Substitutions in a minibinder against YjbR protein

The target is YjbR protein from Allokutzneria, and the binder is an 81-residue minibinder.

Target sequence: MPLSSAVRQRCRAFLPPNEALHYLFPAMASADRYGGSFGVIVAVTERKVVVLACSPFSHDRPESVWAEHPRATELGPVETGAGPTITLGDLVMEFDDEYVAVVCAADAELSGDYAMPPDPLPDL

Starting binder sequence: SKKMNKEKRKELALIARGLFRDLNAAEEKYMEEGNEEKADEVNFEMFKLFVEMVEARAENDQDKAERVVEKLRELRKKYAQ

In silico complex, binder last:
Amino acid sequence: MPLSSAVRQRCRAFLPPNEALHYLFPAMASADRYGGSFGVIVAVTERKVVVLACSPFSHDRPESVWAEHPRATELGPVETGAGPTITLGDLVMEFDDEYVAVVCAADAELSGDYAMPPDPLPDL
Amino acid sequence: SKKMNKEKRKELALIARGLFRDLNAAEEKYMEEGNEEKADEVNFEMFKLFVEMVEARAENDQDKAERVVEKLRELRKKYAQ
């Protein structure tokens, strides 16, 4: 199920108002230094990849910017073991199968392949 | 099914890009009007068609990609007046 329009709007509050949001997907993230997992929403803009950390009580409520990466950062490759995962910075992220398309589209945009529109679909 | 060459892939992608932009604008308009139900309808239908387009391009299937474009045009007609 896609992220709602309300969730999309909440994410935009953490992004520059004039910066186009191209892709958006939720994941469960973990890192060795954190000692557990937490909900994130990954926002891919025209300039950045922004990892938004979510409330422990509601994974559709971003609360802070955990990390930012340059747009040129590839999200993949997608590992397909027990479910799709990527590694971004020091985070391992697991997401639902339906968001593999979003990750692949974001990476295809970097190579100039016109697989996907540049403006974000809500909750892509 | 027909395979797409480089020019056809670009052509269909640019058409779909424009259609998704128009639908995003319609969704935003519904949100501005306080009509979250309609905004979420547009959002859900766009997401389904986005996934279908990704699949069509991964398969390099021109007929499937063209059907997605047709569905996007009908969706725009329904919501983006």

All structures and binding effects described here are computed, and none has been measured.

Round 1. F44D/F47L/V51A is predicted to be severely damaging. All three positions lie in binder helix 2. In the starting design, F44 rests against target M1 and P2, F47 against target P2, E98 and Y99, and V51 grazes target E98. The variant cannot be placed reliably on the target. Removing two aromatic rings and adding a charge beside nonpolar residues may be responsible, though the effects cannot be separated. The starting design remains the baseline.

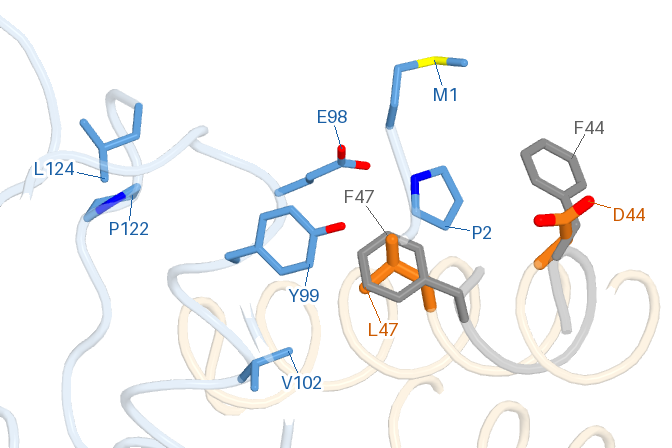
F47L and F44D near target M1, P2, E98 and Y99, with old side chains in gray, new ones in orange and target residues in blue. In every panel, a dashed line is a polar contact in that particular model; a bond that most other predictions lack is treated as absent in the text.

Round 2. R21Y is tolerated by the calculation, with essentially no change. Binder R21, in helix 1, has no persistent target contact in this baseline, and the tyrosine only brushes target P122. Little appears to be lost or gained, and arginine stays.

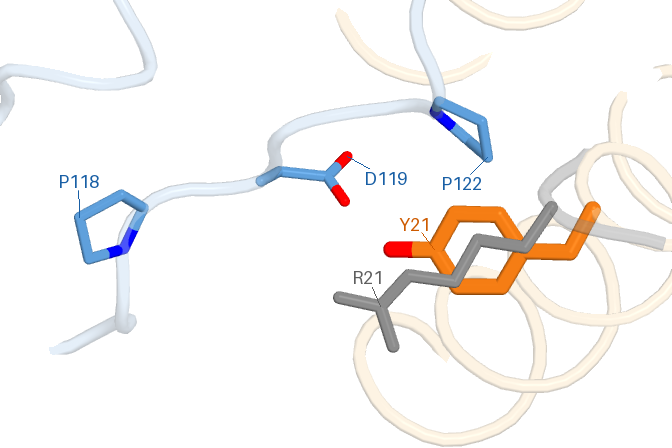
R21Y with target P118, D119 and P122.

Round 3. Predicted affinity is lower with L14Q/F20L/F47R. In baseline helix 1, L14 lies against target Y114 and F20 just reaches target P117, while F47 in helix 2 covers target P2, E98 and Y99. No dependable binding arrangement emerges for the variant. Polar or charged groups at binder positions 14 and 47 plausibly suit these ring-bearing surfaces poorly, but no single substitution can be blamed. None is kept.

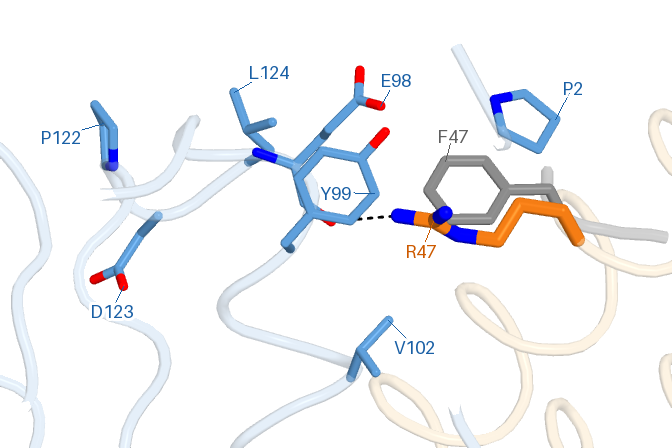
F47R with target P2, E98, Y99 and V102.

Round 4. M46R is strongly favored by the calculation. Binder M46, in helix 2, makes no sustained contact with the target. The arginine comes close to target R8, a pairing of like charges that would ordinarily repel. Elsewhere, binder D40 gains packing against target S4, but these contacts do not explain so large an improvement. The M46R design becomes the baseline.

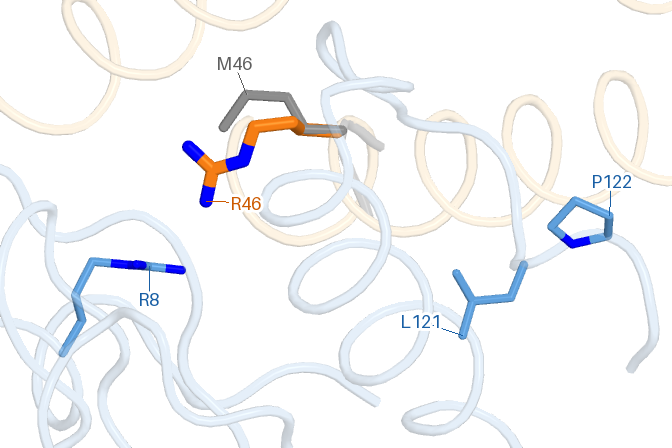
M46R with target R8, L121 and P122.

Round 5. R57N leaves predicted affinity about where it was. In the current baseline, R57 of binder helix 2 has only a glancing contact with target P117. Asparagine sits against target A115 and hydrogen-bonds to its backbone. Binder K10 also gains contact with target Y114, while binder F20 loses target M116. The gains and losses along this target loop may cancel, and the substitution is not carried forward.

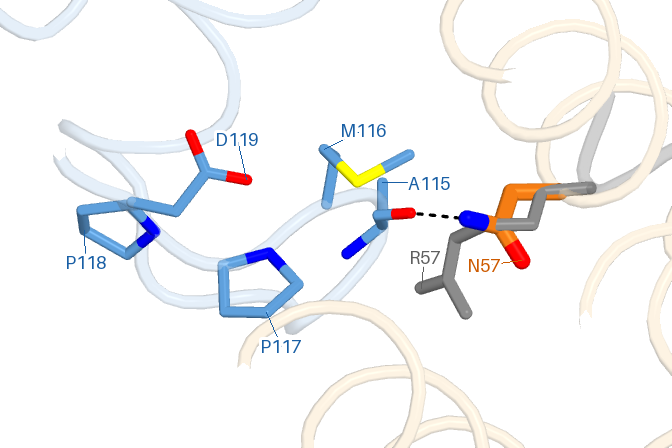
R57N with target A115, M116 and P117.

Round 6. F20L/N24D/F44Y is predicted to be advantageous. In binder helix 1, leucine at position 20 gives up the phenylalanine's contacts with target M116 and P117. N24 has no lasting partner, whereas D24 forms salt bridges with target R8 and R12. In helix 2, F44 touches target P2, and Y44 reaches both P2 and M1. The binder also shifts: its R21 gains a hydrogen bond to target H22, its D40 leaves target S4, and its F47 leaves target E98. An acid facing two arginines is a plausible source of the gain, although this round isolates none of the three substitutions. All three enter the baseline.

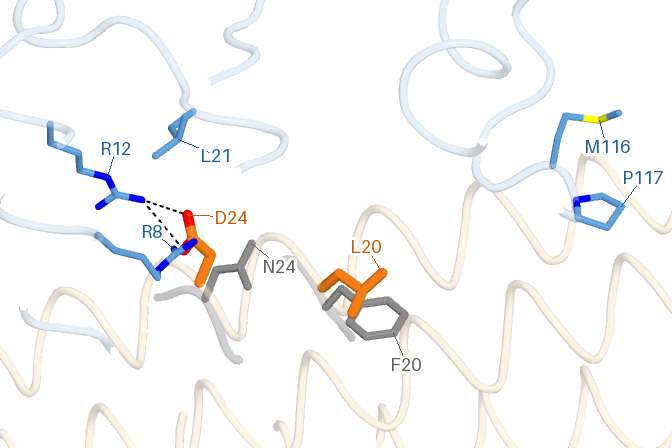
N24D and F20L with target R8, R12, M116 and P117.

Round 7. The calculation disfavors E27N. Binder E27, in helix 1, hydrogen-bonds to target S5, packs against target S5 and R8, and forms a salt bridge with that arginine. The shorter, neutral asparagine retains only the hydrogen bond. This suggests that the charge and reach of glutamate matter beyond its bond to the serine, and E27 is retained.

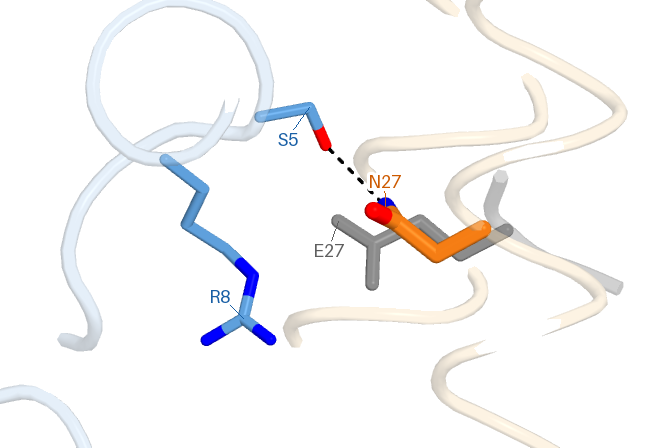
E27N with target S5 and R8.

Round 8. E27P is computed to be highly unfavorable. Proline keeps none of the glutamate's contacts with target S5 and R8. The losses extend to binder D24, which no longer pairs with target R8 or R12, and to binder N43, which loses its hydrogen bond to the backbone of target L3. Proline lacks a backbone NH and may disturb helix 1, which could account for the wider damage. The baseline is unchanged.

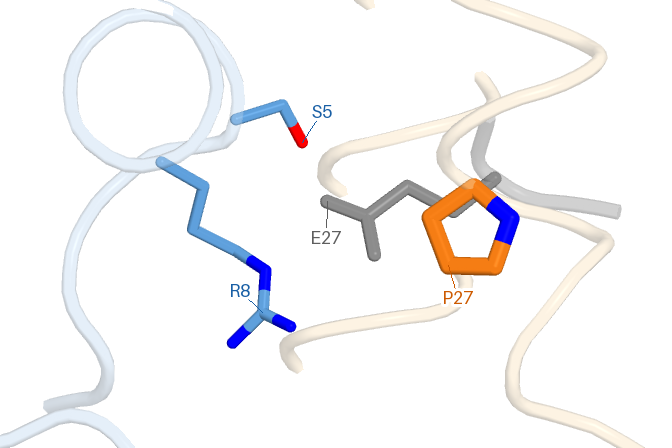
E27P with target S5 and R8.

Round 9. With E27R, predicted affinity is much lower. The arginine still hydrogen-bonds to target S5, but it places a positive charge beside target R8, where glutamate forms a salt bridge. The binder moves, and its F47 regains target E98. Meanwhile, binder A13 loses target Y114, binder R21 loses target H22, and binder D24 loses target R12. Neutral, proline and basic replacements all fare worse than glutamate, consistent with a preference for an acid at position 27. E27 stays.

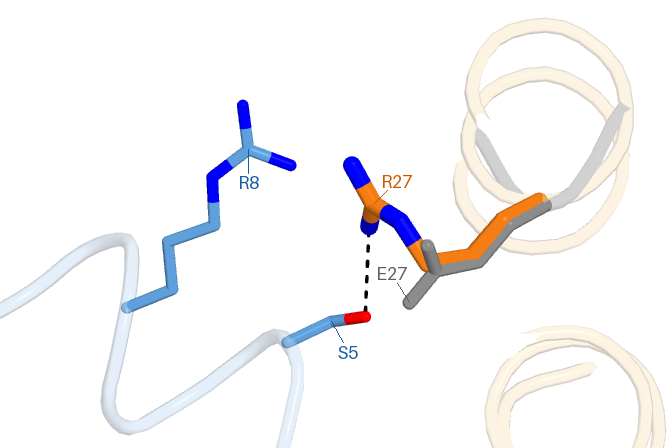
E27R with target S5 and R8, the old binder overlaid on the new pose.

Round 10. D24F is predicted to be damaging. The binder's aspartate bridges target R8 and R12, whereas phenylalanine only lies against R8. An aromatic ring can pack well on arginine, but here that seems a poor exchange for pairing with both charges. The baseline keeps D24.

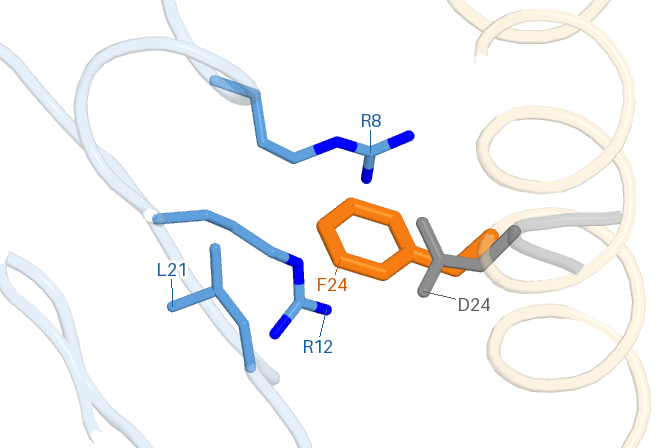
D24F with target R8, R12 and L21.

Round 11. Y44L is computed to be roughly neutral. At this position in binder helix 2, leucine packs against target M1 and P2 just as tyrosine does. The site therefore appears to accept a sizeable nonpolar side chain without requiring a ring or a hydroxyl. With no clear gain, Y44 remains.

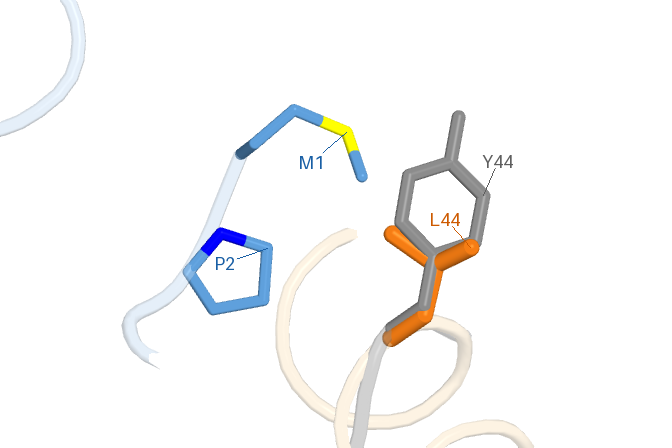
Y44L with target M1 and P2.

Round 12. M31L is strongly disfavored by the calculation. Binder M31, in helix 1, spans target S5 and Q9, a turn apart on the helix near the target's N-terminus. Leucine touches only S5, and binder F50 loses its contact with target A101. Although similarly hydrophobic, leucine is shorter and branched, so it may be unable to follow the same surface. The substitution is discarded.

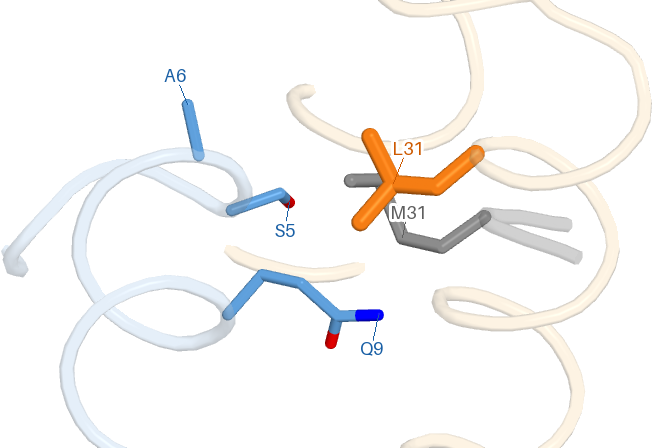
M31L with target S5, A6 and Q9.

Round 13. Predicted affinity is far lower for R46E. Charge alone would suggest the opposite, since binder R46 sits near target R8, but the glutamate forms no stable contact with the target. The binder repositions, with its F47 gaining target E98, its R21 losing target H22, and its D24 losing both salt bridges to target R8 and R12. Arginine thus outperforms both methionine and glutamate, perhaps by indirectly supporting the binder's placement. Its own contacts offer no explanation. R46 is kept.

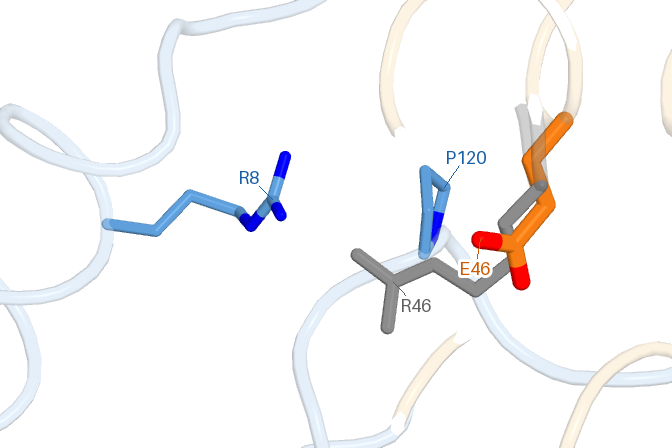
R46E with target R8 and P120.

Round 14. M31Q is predicted to be very damaging. Glutamine preserves the methionine's contact with target Q9 but loses target S5, the reverse of leucine. It is unbranched near the backbone and of similar length, but ends in a polar amide. Together, the two variants suggest that binder position 31 needs a long, flexible, nonpolar chain that covers both target residues. M31 stays in the baseline.

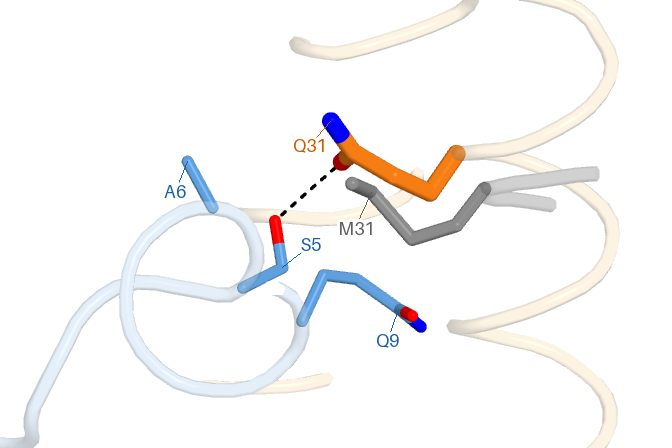
M31Q with target S5, A6 and Q9.

Round 15. R57L is computed to be highly favorable. In this baseline, binder R57 hydrogen-bonds to the backbone of target Y114, and leucine trades that bond for packing against target M116. Binder helix 1 engages the same loop more fully: R9 hydrogen-bonds to the backbone of target D113 and lies against target Y114, and K10 contacts target G112. Binder R46 is no longer close to target R8, while binder F47 loses target V102. Asparagine gave no gain here on an earlier baseline, so nonpolar contact with the methionine, together with these rearrangements, probably serves better than a backbone hydrogen bond. R57L joins the baseline.

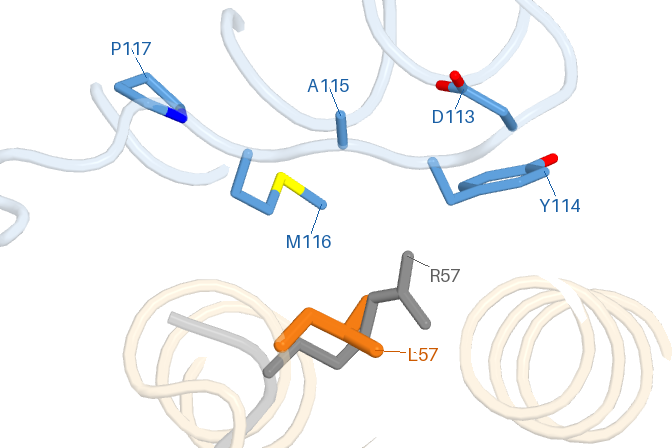
R57L with target Y114, A115, M116 and P117.

Round 16. N43Y lowers predicted affinity. Binder N43, in helix 2, packs against target P2 and hydrogen-bonds to the backbone of target L3. Tyrosine instead lies against target L3, S4 and R8, without that bond. Binder F47 regains target V102, but binder E27 loses a salt bridge to target R12, binder E28 loses packing on the same arginine, and the backbone of binder D40 loses a hydrogen bond to target S5. The bulky ring likely disrupts this polar network, and N43 is retained.

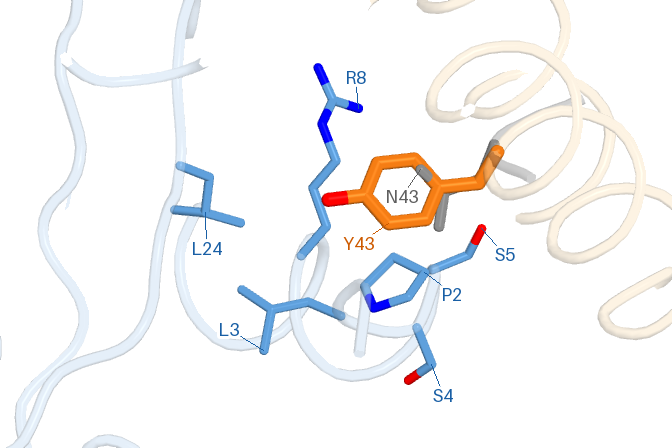
N43Y with target P2, L3, S4, S5 and R8.

The best design overall is that of round 15, carrying F20L/N24D/F44Y/M46R/R57L. Its predicted affinity is far higher than that of the starting design, and its interface is modelled with confidence.

Final binder sequence: SKKMNKEKRKELALIARGLLRDLDAAEEKYMEEGNEEKADEVNYERFKLFVEMVEALAENDQDKAERVVEKLRELRKKYAQ

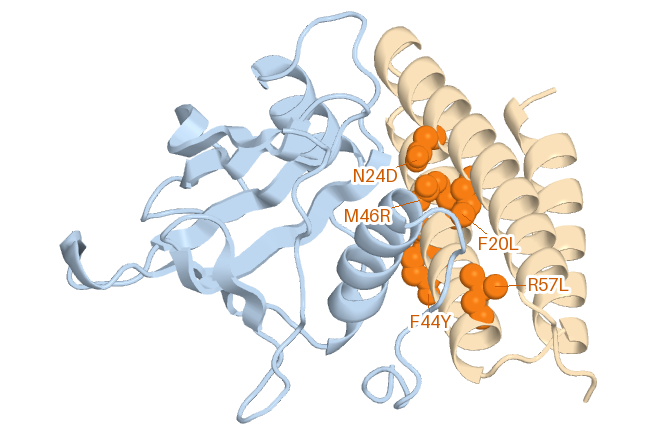
The final complex, with the target in pale blue, the binder in pale orange and side chains that differ from the start as orange spheres.

Against the target's N-terminal helix, the predictions favor acids at binder positions 24 and 27. In the final model, D24 pairs with target R8, E27 with target R8 and R12, and binder E28 adds a salt bridge to R12. They also favor methionine at binder position 31, across target S5 and Q9, and a compact hydrogen-bonding side chain at 43, facing the backbone of target L3. Arginine is preferred at binder position 46, for reasons that remain unclear.

Along binder helix 2, the calculations otherwise favor nonpolar packing: tyrosine or leucine at 44 by the target's N-terminus, and leucine at 57 against target M116. Binder F47 covers target P2 and Y99, and binder F50 covers target Y23, A101, V102 and A105. In helix 1, R9, A13, L14 and R17 surround target Y114. These further contacts are features of the model, and none was tested by a single substitution.

The predictions argue against a ring at binder position 24 or 43, asparagine, proline or arginine at 27, leucine or glutamine at 31, and an acid at 46. Both combinations that replace binder F47 are also disfavored, so phenylalanine is the cautious choice there.